# Antibody Fv substitutions against a DUF2140 domain-containing protein

The target is a DUF2140 domain-containing protein from Bacillaceae: MLDKFKQKFNEISKNGVTVPIKPVMLEQLIKRQSGQKDIKVEITTGHLNIRGTTDKNISYMISLKPIHMEKRMIIFEIESLNPTDMNKDEIKILNSPPFSDSTNQTVKMDFNSWDIVKKIPVGKIKSYEMNDGTIKLTLSL

The starting heavy chain (HC) and light chain (LC), each numbered sequentially: VH: QVQLQESGPGLVKPSQTLSLTCSFSGFSLSTGDVGVGWIRQPSGKGLEWLAHIDWDDSKHYNPSLKSRLTISKDTSKNQVSLKITSVTAADTAVYFCARLASAFDYFISWGQGTLVTVSS VL: DIQMTQSTSSLSASVGDRVTITCRASQSVSNVLNWYQQKPGKAVKLLIYWASIQYSGVPSRFSGSGSGTDYTLTISSLQQEDFATYFCQQSSSLPWTFGQGTKLEIK

The two are predicted to dock like this:
Amino acid sequence: MLDKFKQKFNEISKNGVTVPIKPVMLEQLIKRQSGQKDIKVEITTGHLNIRGTTDKNISYMISLKPIHMEKRMIIFEIESLNPTDMNKDEIKILNSPPFSDSTNQTVKMDFNSWDIVKKIPVGKIKSYEMNDGTIKLTLSL
Amino acid sequence: QVQLQESGPGLVKPSQTLSLTCSFSGFSLSTGDVGVGWIRQPSGKGLEWLAHIDWDDSKHYNPSLKSRLTISKDTSKNQVSLKITSVTAADTAVYFCARLASAFDYFISWGQGTLVTVSS
Amino acid sequence: DIQMTQSTSSLSASVGDRVTITCRASQSVSNVLNWYQQKPGKAVKLLIYWASIQYSGVPSRFSGSGSGTDYTLTISSLQQEDFATYFCQQSSSLPWTFGQGTKLEIK
């Protein structure tokens, strides 16, 4: 047990661990946690785009730009909201995992919301890439 | 890199069936949230959406031509086909195929187009 | 069916000008509105999708805005290579429909 922990600790210290988060993983988690079933996610270079429908059947899109890393979270700027006069409180997905701490300008995404990240025993997000339609996280000490 | 190329007969007589093939590379219809659509442009006129087919074989047709249109795919050959029955001079146009990003419903990559003329 | 109207069929401008192209829908398209560029002899290019999202690799001088029925494409400083025809297109409801185009010409 201690030797296995030391081996994993040394591996994370030396090389880091890279974990991909794909659009379907985000859609499935949001569906499970929020009960919304028409969520679609697009990951572009530098933006996370989410479309859905409110309880009043109003279609929306929110565009999120990553601005900061904190532990195992990424803080996103809410760069645009369509329709632009949409009340953010009607976007209920922002009030459940993987999201937290939503404001008028930002929201946090907690990557411990996925078991593939949560099971990594130590480390924090040291870098991320948003290429090839995925968010690739590198966790290290 | 993504490429699409249309092929068709060039000239078709009225009342015949127009058959078009889109051959593409750099993406696959076995991948989720991808489709291929057909759009046409009569000379000096605007663009008209005809049909699209998604990765899950969902098919959508312009109702103004619906009974005349058949779209199909061959995922192993990276091809999508469109047939238009009972053509008239009104079907003379440049025909484009394009890759559909079906999660957000926009056309990313377009072929160069192929001219089809319907003439006696 | 949702009609898309581009009231200006042809627009003349000089290199360096700010250019605005408008598009009006016959009913709300809920920002599901895309912009394309067509040049003779070249494949059609996507510029903007969902009213305001700039497609990857598109120059920053291209921007989109609008809501409901009224949408605009703006070129902040016109370049020689921007000489083309521009189309709006709605994907809010089937059948998906295009505007008739705005041809941008060098003055």

All structures and outcomes here come from computed predictions of the interface, not from measurements.

## Design 1: HC tyrosine 106 to serine

This CDR-H3 substitution is predicted to impair binding severely relative to the starting design, which remains the baseline. HC Tyr106 lies against target Glu42 and hydrogen-bonds to it. With serine, the complex cannot be modelled reliably. Serine keeps a hydroxyl but probably lacks the reach and surface that the ring supplies.

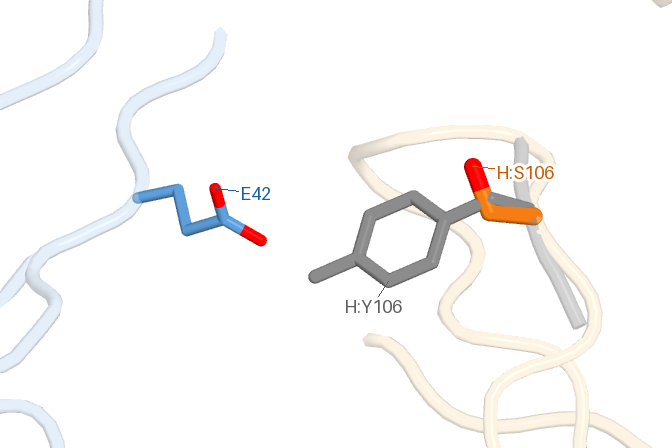
HC tyrosine 106 to serine near target Glu42, with the old side chain gray, the new one orange and the target blue. The close-ups each come from a single predicted structure, whose polar contacts are dashed; some don't hold up in repeat predictions, and the text doesn't count them.

## Design 2: HC phenylalanine 104 to glutamate

Predicted binding falls sharply. HC Phe104, in CDR-H3, rests on target strand residues Lys40, Val41, Glu42, Asn49, Ile50, Arg51 and Met61. The glutamate variant has no dependable placement. It plausibly loses the aromatic packing and puts a negative charge beside target Glu42.

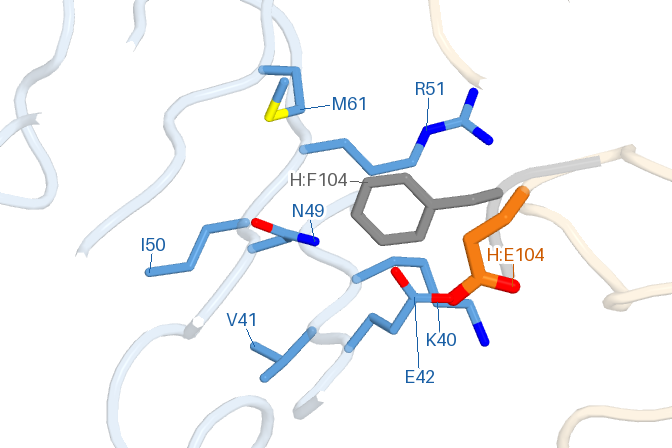
HC phenylalanine 104 to glutamate, with target Lys40, Glu42, Ile50 and Arg51.

## Design 3: LC tyrosine 49 to valine

This framework substitution leaves predicted binding about the same and is not kept. LC Tyr49 hydrogen-bonds to target Glu42 and Asn49, whereas valine touches target Met61 in a shifted pose. HC Asp105 loses its salt bridge to target Arg51, but HC Arg99 pairs with target Asp132, LC Tyr55 hydrogen-bonds to target Glu42, and LC Ile53 meets target Asn82. These gains may offset the losses.

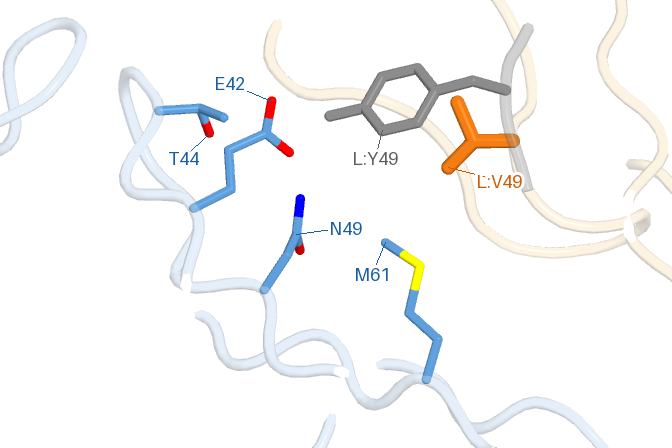
LC tyrosine 49 to valine, with target Glu42, Thr44, Asn49 and Met61.

## Design 4: HC isoleucine 108 to lysine

Lysine at this CDR-H3 position is predicted to improve binding, and the design becomes the baseline. Isoleucine makes no consistent target contact, while lysine forms salt bridges with target Glu42 and Asp132. HC Arg99 also pairs with that aspartate, although LC Tyr49 lets go of the glutamate. A long, positive side chain appears to suit this acidic patch.

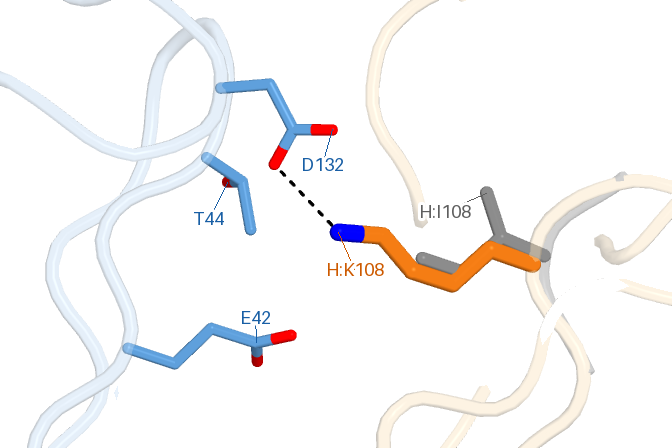
HC isoleucine 108 to lysine, with target Glu42, Thr44 and Asp132.

## Design 5: HC phenylalanine 104 to tryptophan and HC aspartate 105 to alanine

Together, these substitutions are predicted to impair binding greatly. In the baseline, HC Phe104 sits against the target strands and HC Asp105 pairs with target Arg51. The variant gives no trustworthy complex. Tryptophan may be too bulky, and alanine cannot form the salt bridge, but their effects are not separated.

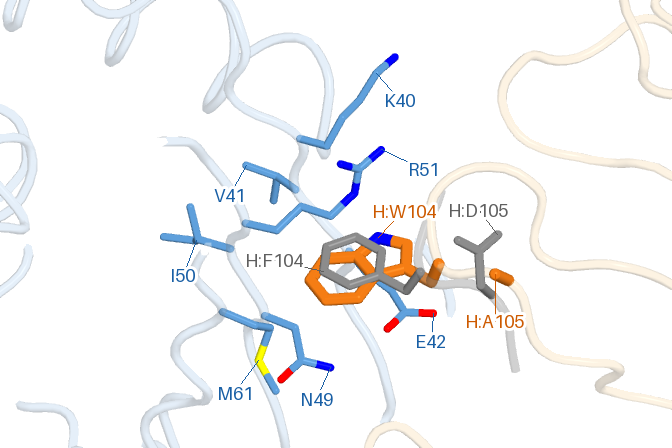
HC phenylalanine 104 to tryptophan and HC aspartate 105 to alanine, with target Lys40, Glu42 and Arg51.

## Design 6: HC phenylalanine 104 to histidine

Histidine brings a large predicted loss of binding. The model no longer settles on a bound arrangement. Although aromatic, histidine is smaller and more polar than phenylalanine, so it probably fits less well against the surface around target Val41, Ile50 and Met61.

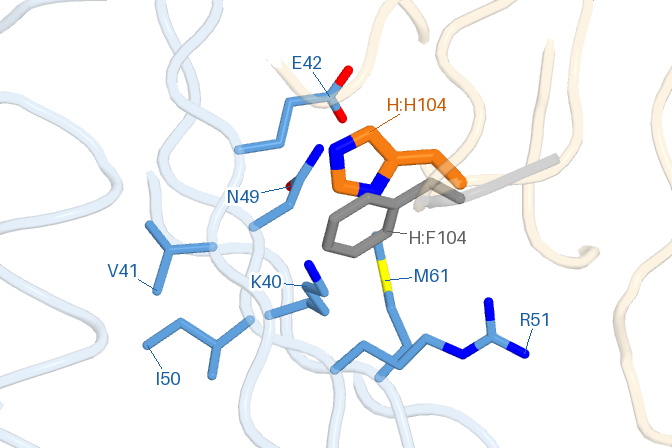
HC phenylalanine 104 to histidine, with target Val41, Ile50 and Met61.

## Design 7: LC glutamine 54 to serine

Predicted binding is essentially unchanged, and the baseline keeps glutamine. Either residue at this CDR-L2 position only grazes target His47, so shortening the polar side chain presumably gives up little.

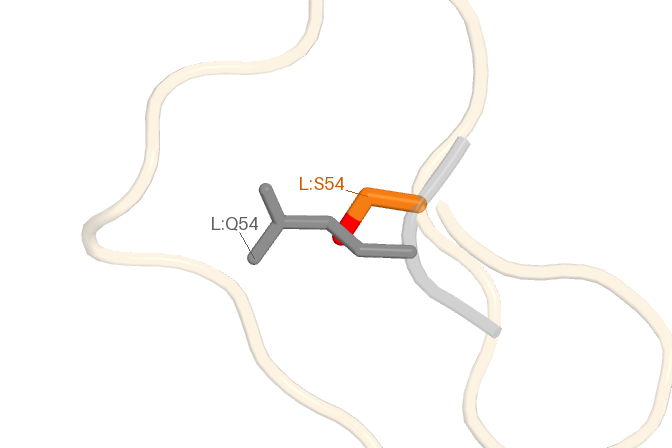
LC glutamine 54 to serine, with no target residue near enough to draw.

## Design 8: HC tyrosine 106 to lysine

This substitution is predicted to impair binding heavily. Lysine could in principle pair with target Glu42, but no reliable complex emerges. Taken with the serine result, this suggests that the position needs tyrosine's combination of ring packing and hydrogen bonding.

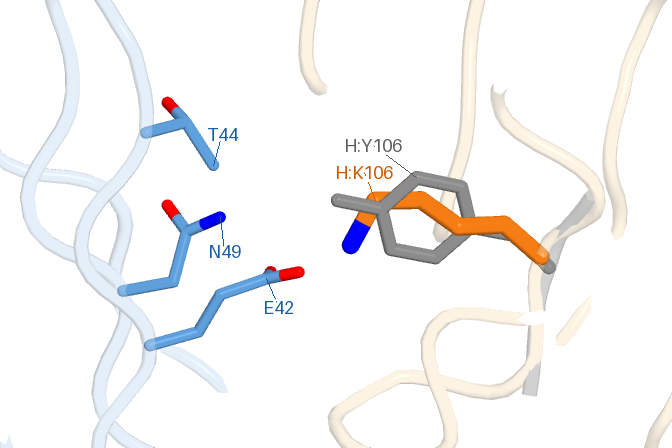
HC tyrosine 106 to lysine, with target Glu42, Thr44 and Asn49.

## Design 9: HC aspartate 33 to tryptophan and HC lysine 108 to histidine

Binding is predicted to be far weaker with this pair. HC Asp33, in CDR-H1, forms a salt bridge with target Lys40 despite lying near target Glu27, and HC Lys108 engages target Glu42 and Asp132. The variant's placement is uncertain. Neither tryptophan nor a mostly neutral histidine is likely to preserve those charge pairs, though the cost of each is unknown.

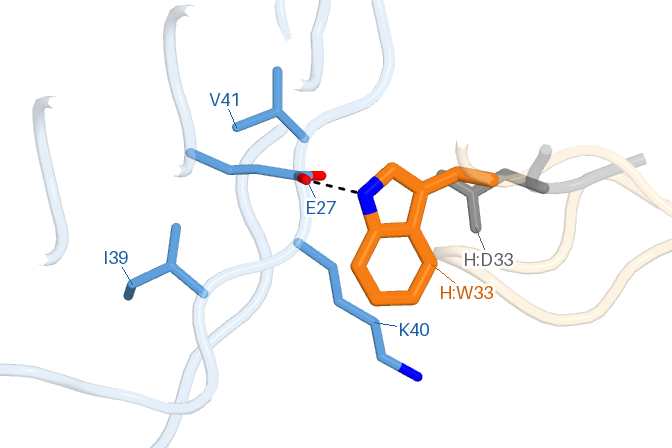
HC aspartate 33 to tryptophan, with target Glu27, Ile39, Lys40 and Val41.

## Design 10: LC tryptophan 50 to leucine

Leucine in this CDR-L2 position is predicted to impair binding severely. LC Trp50 lies against target Arg51, Met61 and Asn82, with a backbone hydrogen bond to the last. The leucine variant cannot be placed with confidence. Hydrophobicity alone seems unable to replace the broad, flat indole ring.

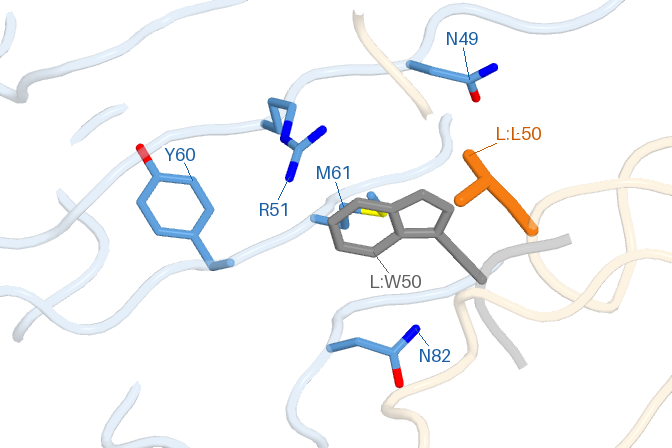
LC tryptophan 50 to leucine, with target Arg51, Met61 and Asn82.

## Design 11: HC aspartate 105 to tyrosine and LC serine 91 to glycine

The pair is predicted to improve binding, and both substitutions enter the baseline. HC Tyr105 replaces the salt bridge to target Arg51 with a hydrogen bond and packing, a plausible match for arginine's flat charged group. LC position 91, in CDR-L3, has no lasting target contact before or after. Nearby, LC Trp50 trades packing against target Arg51 and Asn82 for target Asn49. Neither substitution is tested alone, so neither can take the credit.

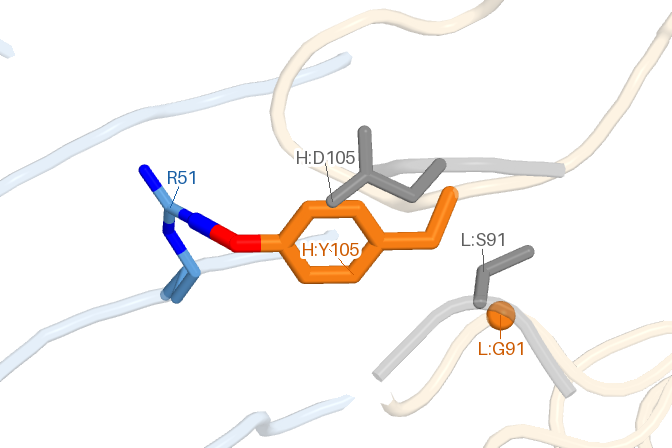
HC aspartate 105 to tyrosine and LC serine 91 to glycine, with target Arg51.

## Design 12: HC phenylalanine 104 to tyrosine and LC serine 30 to arginine

A steep drop in predicted binding follows, and the bound arrangement is unresolved. Tyrosine adds a hydroxyl that may not fit where HC Phe104 meets the target strands. LC Ser30, in CDR-L1, has no stable target contact, but a large charged replacement there could also contribute.

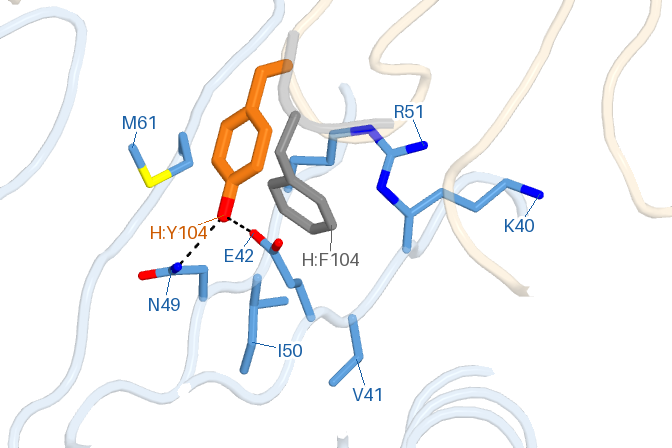
HC phenylalanine 104 to tyrosine, with target Val41, Glu42, Asn49 and Ile50.

## Design 13: HC tyrosine 105 to arginine

Arginine is predicted to improve binding and is carried into the baseline. It gives up tyrosine's hydrogen bond and packing with target Arg51 and places a like charge nearby, so its own contacts do not explain the gain. The benefit may be indirect: HC Phe104 regains target Met61, and LC Trp50 returns to target Arg51 and Asn82, while LC packing against target Asn49 and Glu79 is lost.

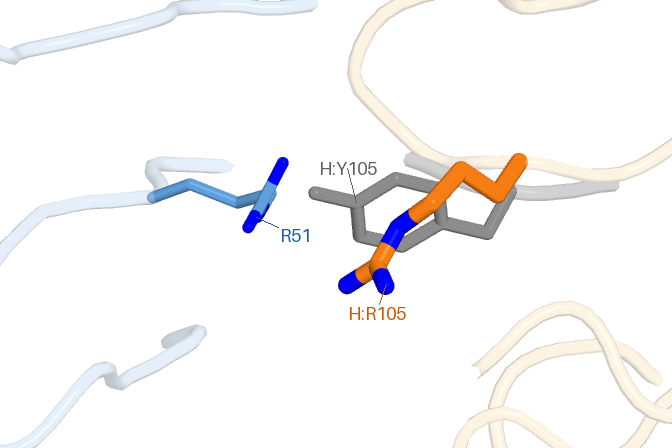
HC tyrosine 105 to arginine, with target Arg51.

## Design 14: LC tyrosine 49 to aspartate

Predicted binding suffers greatly. In the baseline, LC Tyr49 hydrogen-bonds to target Asn49; with aspartate, no convincing complex is found. Valine is tolerated in the starting background, so the trouble may be a negative charge near target Glu42 and Met61 more than the missing ring.

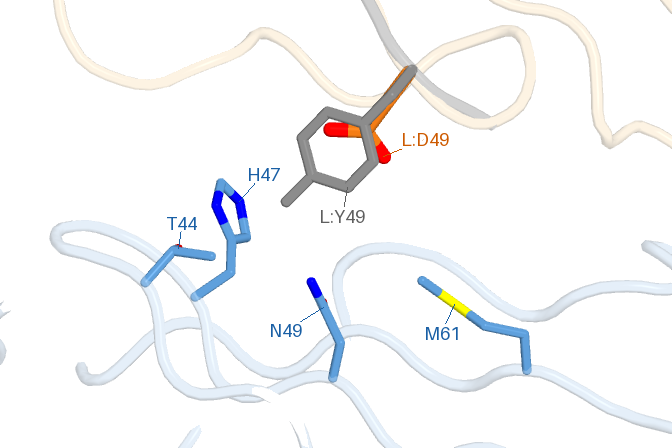
LC tyrosine 49 to aspartate, with target Thr44, His47, Asn49 and Met61.

## Design 15: HC aspartate 33 to glutamine and HC phenylalanine 104 to arginine

This combination is predicted to impair binding drastically, and it yields no dependable structure. Glutamine removes the charge that pairs with target Lys40, while arginine replaces a nonpolar ring with a positive group near target Lys40 and Arg51. Either or both could be responsible.

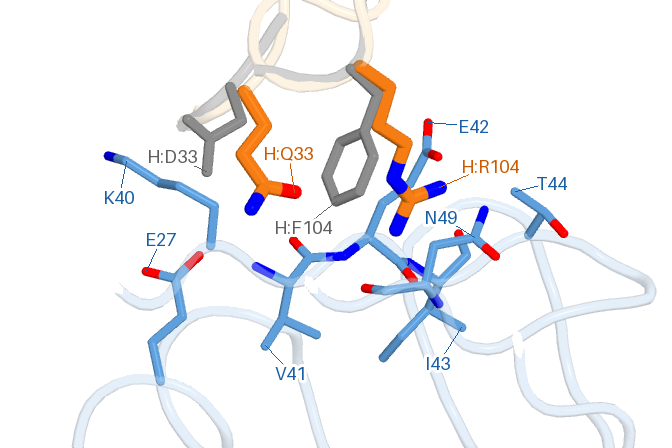
HC aspartate 33 to glutamine and HC phenylalanine 104 to arginine, with target Glu27, Lys40 and Glu42.

## Design 16: HC alanine 103 to isoleucine

Isoleucine at this CDR-H3 position is predicted to impair binding sharply. HC Ala103 touches target Lys40 and makes a backbone hydrogen bond to target Arg51. Isoleucine touches both but loses that bond. HC Phe104 also loses target Lys40, and LC Trp50 loses target Arg51, suggesting that the branched side chain disturbs a close fit.

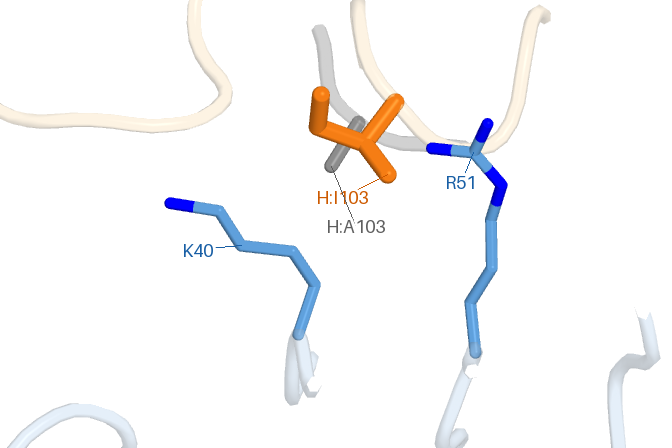
HC alanine 103 to isoleucine, with target Lys40 and Arg51.

## What this target wants from a binder

Design 13 is the best overall and is predicted to bind far better than the start. It carries HC aspartate 105 to arginine, HC isoleucine 108 to lysine and LC serine 91 to glycine.

Its sequences are: VH: QVQLQESGPGLVKPSQTLSLTCSFSGFSLSTGDVGVGWIRQPSGKGLEWLAHIDWDDSKHYNPSLKSRLTISKDTSKNQVSLKITSVTAADTAVYFCARLASAFRYFKSWGQGTLVTVSS VL: DIQMTQSTSSLSASVGDRVTITCRASQSVSNVLNWYQQKPGKAVKLLIYWASIQYSGVPSRFSGSGSGTDYTLTISSLQQEDFATYFCQQGSSLPWTFGQGTKLEIK

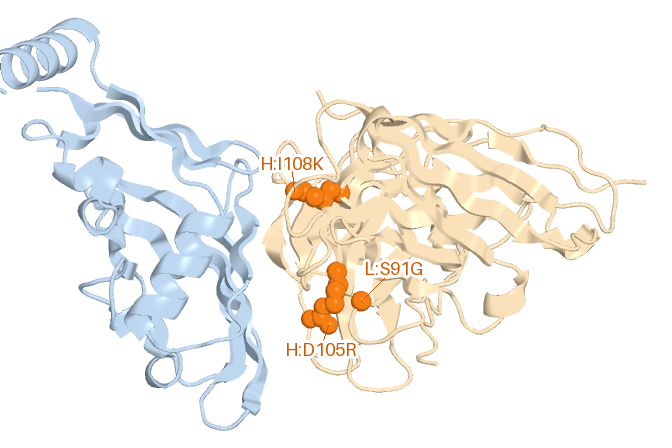
The final complex, with the target pale blue, the binder pale orange and side chains that differ from the start as orange spheres.

The predictions favor an aromatic core against the target's strands: phenylalanine at HC 104, tyrosine at HC 106 beside target Glu42, and tryptophan at LC 50 against target Arg51 and Met61. A small alanine at HC 103 appears to preserve that fit.

Around this core, they favor lysine at HC 108, facing target Glu42 and Asp132. HC Arg99 and HC Asp33 supply further salt bridges, although neither is tested alone. At HC 105, arginine is preferred to tyrosine for unclear reasons, and the contribution of LC Gly91 is unresolved.

The predictions tolerate serine at LC 54 and, in the starting background, valine at LC 49. They argue against polar or charged replacements for the core rings, leucine at LC 50, added bulk at HC 103 and a negative charge at LC 49.